# A nanobody against ribosomal protein L29

The target was L29 from Clostridiaceae, a protein of the large (50S) ribosomal subunit. The nanobody's site lay mainly on the target's N-terminal residues and the helical stretches following them.

Target: MKLTLQHIRNLNEQQWDRLKEITLLHTRLAKEHIDIFNTPGVELRKQELKRQIVALRSERDEILATAS

Starting nanobody: QVQLVESGGGLVQAGGSLRLSCAASGYTSGIKAMGWFRQAPGKEREGVAAMNAGGSATLYADSVKGRFTISRDKGKNTVYLQMDSLKPEDTATYYCAAVYNDRGGGLKEQWGQGTQVTVSS

In silico complex, binder last:
């Protein structure tokens, strides 16, 4: 993801708040994914973590695209 | 008007750390957001990290996420960029920028002069 001056120029406070929440959620999910990566028997949870991480990145990118 | 002064650049070995500062002065009550940008020779200037005026929310480029931290002093218009786990590809001139509401009703941008960061292997 490339961050531009237009992103900073055009984001409103609601968008800033959602980006903060996305960052916190992504960090939590990424930590769990690392913690369980080599654990046997959790493949469904690992797949769900990947899906959620991708969804959060997609939402971040949509917010930034709207601001550009 | 808003004035921005960066400091803290230098030469550091890969894996090392640096902390950049950007002091804002002048019409700081109109600042909406501040951020750090960088430009390596032959490349376009790219955003690194940004923060809203209140400091409640931050945004990072994917290439620096987890290694760099933008922060601010309470009660001051100084933002920082803590750069950890530095890599040679982080070598660039780093610029502070502010976006602010002009009293005439428009948004304006102000850039600092830049500070050099060089990461050796």
């Amino acid at each position: 993801m490339k961050l531009t001056l237009q992103h900073i120029r055009n984001l409103n406070e609601q968008q800033w708040d959602r980006l903060k929440e996305i960052t916190l959620l992504h960090t939590r999910l990424a930590k769990e994914h690392i913690d369980i990566f080599n654990t046997p028997g959790v493949e469904l949870r690992k797949q769900e973590l990947k899906r959620q991480i991708v969804a959060l990145r997609s939402e971040r990118d949509e917010i930034l695209a709207t601001a550009s | 008007q808003v004035q921005l002064v960066e400091s803290g650049g230098g030469l550091v070995q890969a894996g090392g750390s640096l902390r950049l500062s950007c002091a804002a002065s002048g019409y700081t009550s109109g600042i909406k957001a501040m951020g750090w940008f960088r430009q390596a020779p032959g490349k376009e200037r790219e955003g690194v990290a940004a923060m809203n005026a209140g400091g409640s929310a931050t945004l990072y480029a994917d290439s620096v996420k987890g290694r760099f931290t933008i922060s601010r002093d309470k009660g001051k218009n100084t933002v920082y960029l803590q750069m950890d786990s530095l890599k040679p590809e982080d070598t660039a001139t780093y610029y502070c920028a502010a976006v602010y509401n002009d009293r005439g009703g428009g948004l304006k941008e102000q850039w600092g002069q830049g500070t050099q960061v060089t990461v050796s292997s």

All structures and binding outcomes here were computed, and none was measured in an experiment. Numbering is sequential along each chain rather than by an antibody scheme, and every change was in the binder.

## CDR2 and the surface around target Leu3 and Trp16

The starting design served as the current lead for p.Leu59Arg, which replaced a CDR2 leucine resting on target Leu3 and Leu64. The call was that predicted binding went sharply down. No reliable pose emerged, plausibly because a charged side chain suits that greasy patch poorly.

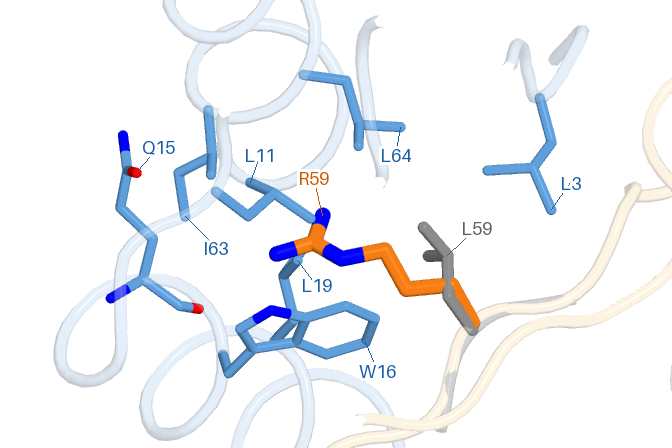
Here p.Leu59Arg is overlaid on the earlier pose near target Leu3 and Leu64, with the old side chain gray, the new one orange and target residues blue. Each close-up shows one of several predicted models, with close polar atoms joined by dashes; some don't hold up in repeat predictions, and the text doesn't count them.

In p.Ala57Met/p.Leu107Asn, the alanine had touched target Trp16, while the CDR3 leucine had lain against target Arg9 and hydrogen-bonded to it through the backbone. With both introduced, predicted affinity fell steeply. The binder could not be placed confidently, and neither change could be singled out.

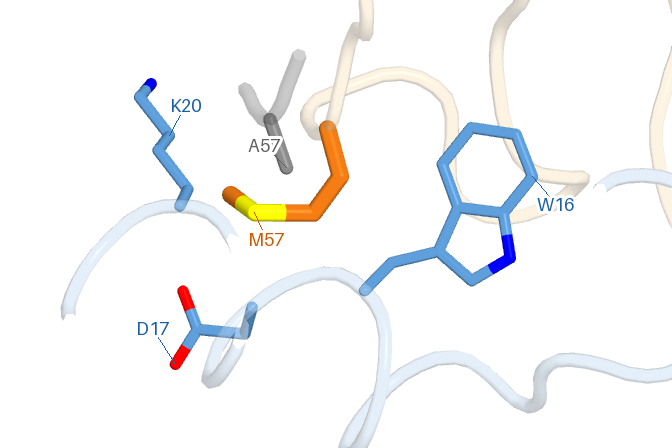
The p.Ala57Met change is shown beside target Trp16, Asp17 and Lys20.

The p.Leu59Val variant shortened the side chain touching target Leu3 and Leu64. Carrying it, the binder was essentially unchanged in predicted binding, and the current lead stayed. Valine kept target Leu3 and traded Leu64 for Trp16, while binder Asp62 gained a salt bridge to target Arg57. A smaller hydrophobe apparently sufficed.

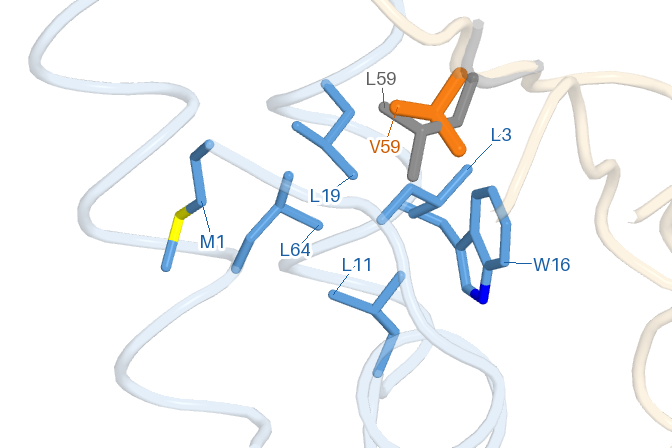
Target Leu3, Trp16 and Leu64 surround p.Leu59Val.

Next, p.Ser56Ala/p.Leu59Pro/p.Lys108Arg altered the same leucine, a serine grazing target Lys20 and a lysine grazing target Arg9. The set had a roughly neutral influence on modelled binding and was not kept. Ala56 met target Trp16 and Lys20, Pro59 met target Arg60 and Leu64, and Arg108 found no lasting partner. Binder Asp62 lost its salt bridge to target Arg60, so gains and losses may have cancelled.

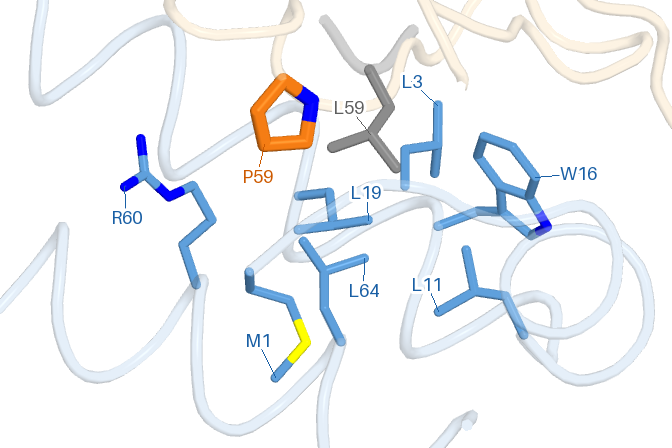
The p.Leu59Pro change appears with target Leu3, Arg60 and Leu64.

In p.Gly35Arg/p.Leu59Pro, that leucine changed along with a glycine that just reached target Ile8. The computed verdict was strongly detrimental, with no trustworthy pose. Since proline had been tolerated in other company, the bulky arginine was the likelier cause.

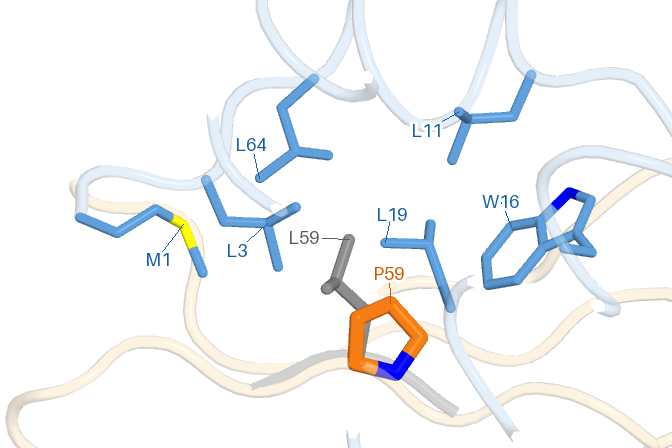
Overlaid on the earlier pose, p.Leu59Pro lies near target Leu3, Trp16 and Leu64.

## The loops facing target Trp16 and Lys20

The p.Ala33Arg/p.Ala57Asn/p.Leu107Phe variant replaced residues that had, respectively, brushed target Ile8 and Trp16, leaned on Trp16, and held Arg9. The complex was predicted to be less tight than the current lead's. Arg33 formed a salt bridge with target Glu13 and Asn57 a hydrogen bond with target Asp17, but Phe107 lacked the backbone bond to target Arg9, and binder Asn52 left target Trp16. The new polar contacts perhaps failed to repay those losses and the cost of shedding water.

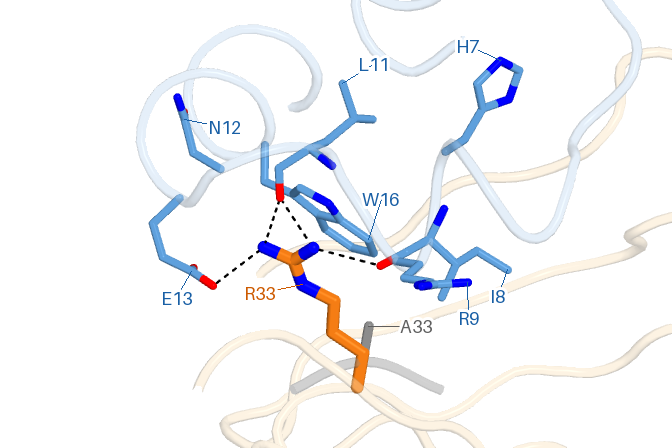
Target Ile8, Leu11, Glu13 and Trp16 are drawn around p.Ala33Arg.

Then p.Thr58Trp enlarged a CDR2 residue that had only skimmed target Thr23. The call was that predicted binding went up, making this the current lead. Trp58 lay against target Lys20, binder Ala97 gained target Leu5, and binder Leu59 lost target Leu64. A broad indole ring can cover a lysine's long aliphatic stem, which probably helped.

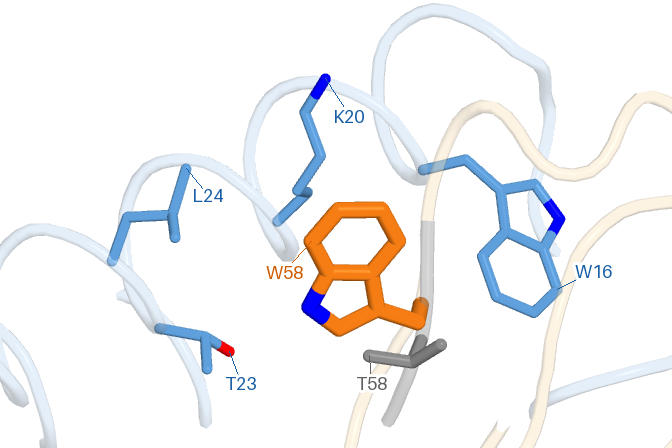
The p.Thr58Trp change is shown with target Lys20 and Thr23.

In p.Ala53Gly/p.Ala57Ser/p.Leu59Val, Ala53 had no stable contact, Ala57 had touched target Trp16 and Lys20, and Leu59 had by now covered target Leu3, Trp16 and Leu19. With these introduced, predicted affinity rose, and all three were carried forward. The packing partners stayed, Gly53 remained unengaged, and Ser57 added hydrogen bonds to target Asp17 and the Trp16 backbone. Those bonds offered a plausible explanation, though serine was never tested alone.

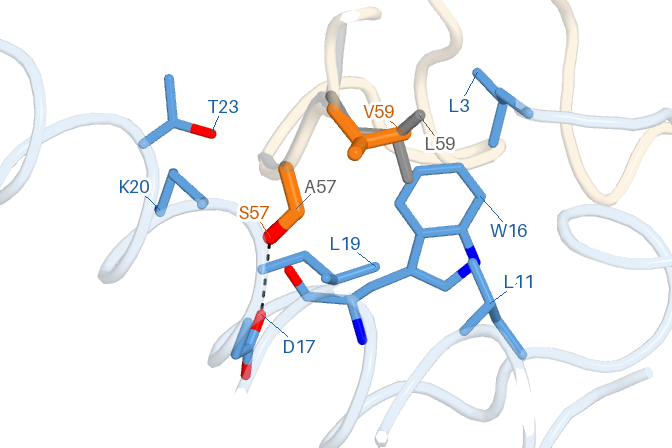
Both p.Leu59Val and p.Ala57Ser appear with target Leu3, Trp16, Asp17 and Leu19.

## The binder face over target Leu3 to Arg9

The p.Gly35Arg/p.Leu107Ala variant changed the glycine beside target Ile8 and the leucine holding target Arg9. Carrying both, the binder was badly impaired in predicted binding relative to the current lead. Arg35 hydrogen-bonded to the target Leu3 backbone, and Ala107 touched target Leu5 and Arg9 without the former backbone bond. Framework Phe37 lost target Thr4, Leu5 and Ile8, suggesting that arginine had crowded it away.

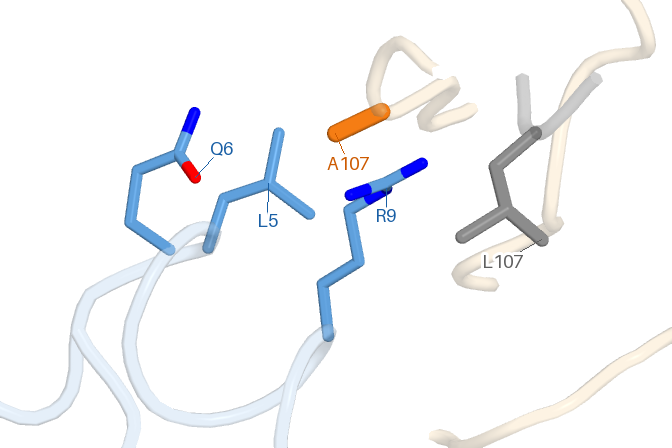
With the old binder laid onto the new pose, p.Leu107Ala is shown near target Leu5 and Arg9.

In p.Ala50Leu/p.Trp58Ile/p.Val99Asp, the alanine had contacted target Ile8 and Trp16, the tryptophan target Lys20, and the valine target Leu5 and Arg9. Together these changes strongly disfavored modelled binding, leaving no dependable pose. Losing the indole or burying a carboxylate against target Leu5 could each have contributed.

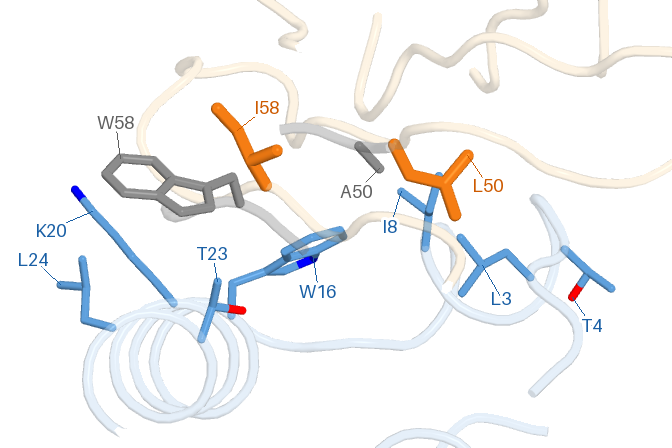
Target Ile8, Trp16 and Lys20 accompany p.Ala50Leu and p.Trp58Ile.

Next, p.Gly35Tyr/p.Val59Ile enlarged the glycine near target Ile8 and the valine on target Leu3, Trp16 and Leu19. The computed verdict was heavily detrimental. Tyr35 hydrogen-bonded to the target backbone at Leu3 and Leu5, and Ile59 added target Ile8, but binder Phe37 lost target Thr4 and Ile8. Again, bulk at binder position 35 seemed to displace useful packing.

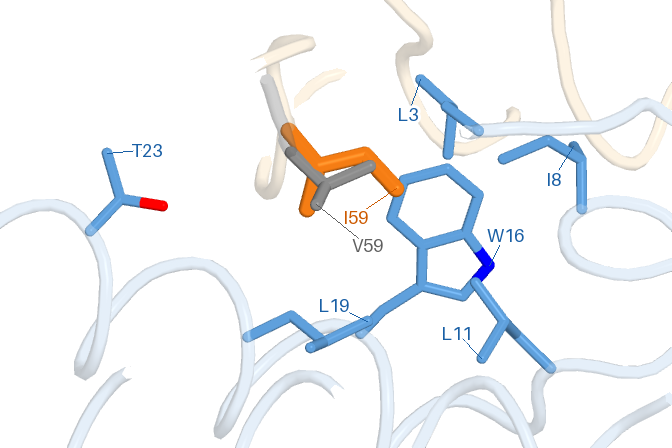
The p.Val59Ile change sits among target Leu3, Ile8, Trp16 and Leu19.

## CDR2 and its neighbors along target Ile8 to Lys20

The p.Ser57Val/p.Val59Arg/p.Val99Ile variant replaced the serine bonded to target Trp16 and Asp17, the valine on the target Leu3 patch, and the valine against target Leu5 and Arg9. The complex was predicted to be far less tight than the current lead's, and its geometry was uncertain. Arg59 was a suspect, having been harmful alone, though removing the serine hydroxyl may also have mattered.

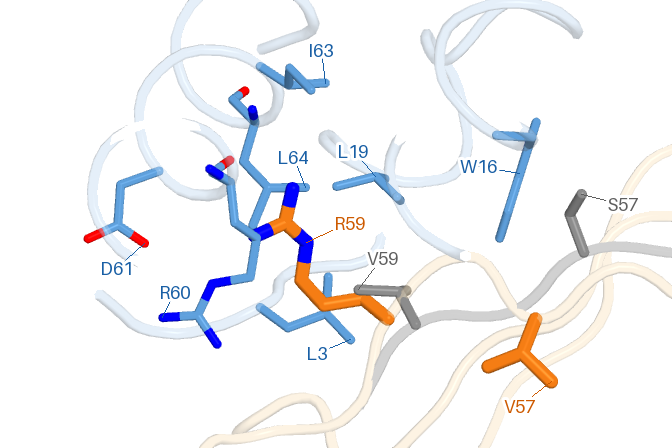
Overlaid on the earlier pose, p.Val59Arg and p.Ser57Val appear with target Leu3, Trp16 and Arg60.

Then p.Trp58Thr restored the starting residue in place of the ring on target Lys20. The call was that predicted binding went far down. Threonine only grazed target Trp16, Leu19 and Thr23. Binder Ala50 lost target Trp16, and binder Asn52 and Ser56 lost hydrogen bonds to target Glu13 and Lys20, respectively. The tryptophan thus appeared to help seat the whole loop.

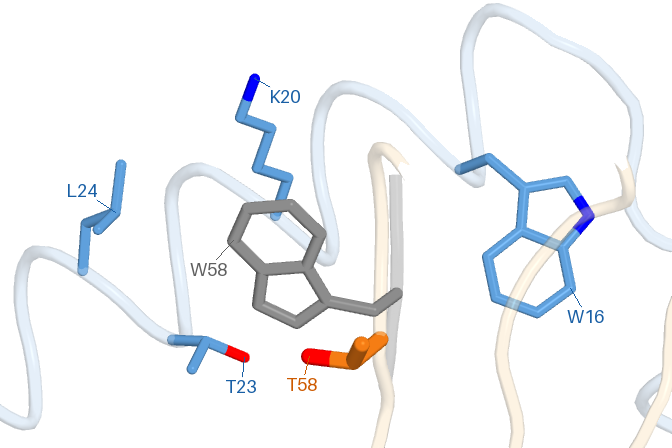
Target Trp16, Lys20 and Thr23 are drawn beside p.Trp58Thr.

The single change p.Ala50Leu extended the side chain facing target Ile8 and Trp16. With it introduced, predicted affinity rose, and the variant became the current lead. Leucine kept both partners and reached target Leu3, probably filling hydrophobic space, although binder Phe37 lost target Ile8 and binder Val59 lost target Trp16. Its companions therefore likely explained the earlier triple variant's decline.

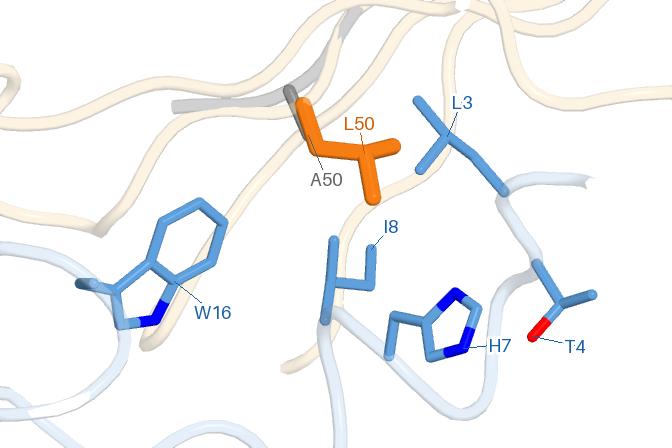
The p.Ala50Leu change is shown among target Leu3, Ile8 and Trp16.

In p.Ala33Gly/p.Gly54Ser, the alanine had rested on target Ile8 and the glycine had no regular partner. Carrying both, the binder was improved in predicted binding and became the current lead. Gly33 scarcely reached target Ile8, and Ser54 made no lasting contact. Binder Leu50 gained target His7, and binder Lys32 swapped its hydrogen bond to the target Arg9 backbone for packing on that residue. These contacts did not clearly explain the gain.

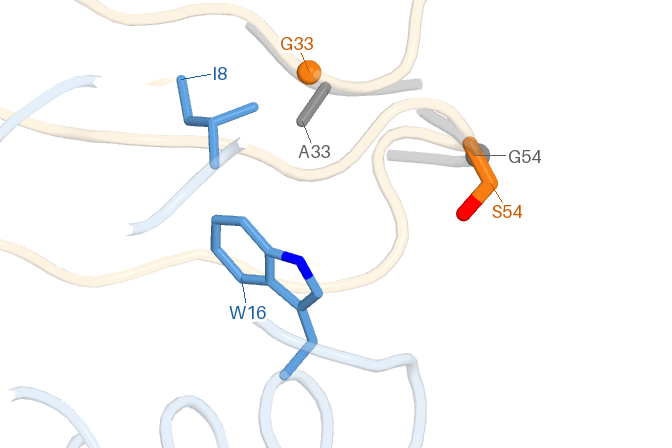
Both p.Ala33Gly and p.Gly54Ser appear with target Ile8 and Trp16.

The p.Gly33Asn/p.Leu50Asn/p.Val59Ile variant changed the glycine near target Ile8, the leucine among target Leu3, His7, Ile8 and Trp16, and the valine on target Leu3 and Leu19. The combination strongly disfavored predicted binding. Asn33 and Ile59 both added contacts, but Asn50 kept only target Ile8, and binder Ser57 lost its bond to the target Trp16 backbone. A polar amide in that hydrophobic cluster was a likely, though unisolated, cause.

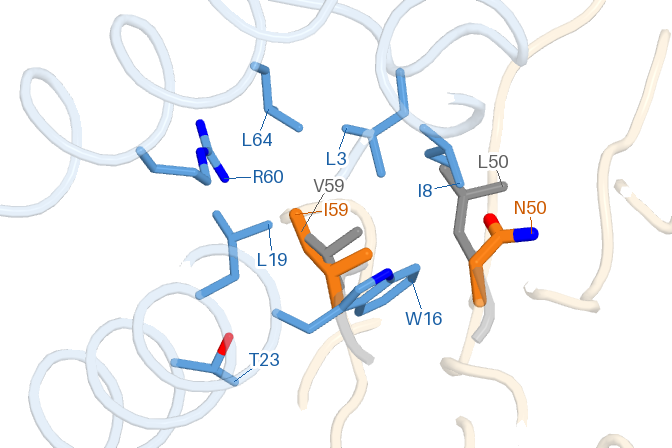
Target Leu3, Ile8, Trp16 and Leu19 surround p.Val59Ile and p.Leu50Asn.

## The interface as a whole

The best design carried p.Ala33Gly/p.Ala50Leu/p.Ala53Gly/p.Gly54Ser/p.Ala57Ser/p.Thr58Trp/p.Leu59Val and was predicted to bind far better than the start.

Its sequence: QVQLVESGGGLVQAGGSLRLSCAASGYTSGIKGMGWFRQAPGKEREGVALMNGSGSSWVYADSVKGRFTISRDKGKNTVYLQMDSLKPEDTATYYCAAVYNDRGGGLKEQWGQGTQVTVSS

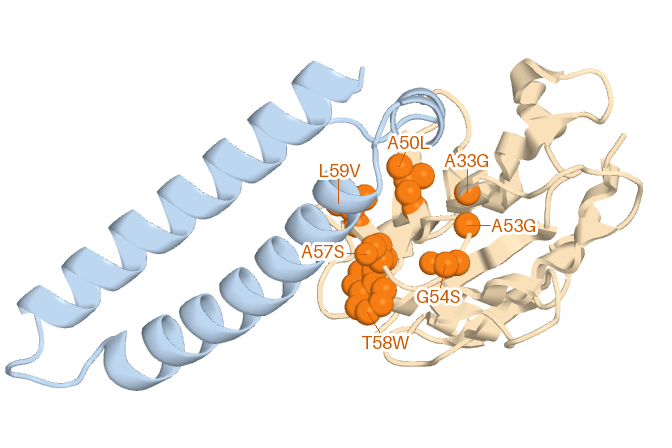
The whole final complex is shown with the target pale blue, the binder pale orange and side chains differing from the start as orange spheres.

The predictions most clearly favored a binder with leucine at 50, among target Leu3, Ile8 and Trp16, and tryptophan at 58, against target Lys20. They accepted leucine or valine at binder position 59. On evidence from combined changes only, they also favored glycine at 33 and a small hydrogen-bonding serine at 57, beside target Asp17. Binder Phe37, Val99 and Trp111 covered target Leu5, while binder Leu107 and Glu109 met target Arg9 with packing and a salt bridge.

The predictions argued against arginine at binder position 59 and a return to threonine at 58. Less directly, they disfavored polar residues at 50 or 99, replacing Leu107, and bulk at 35, where glycine seemed to leave Phe37 room to reach the target.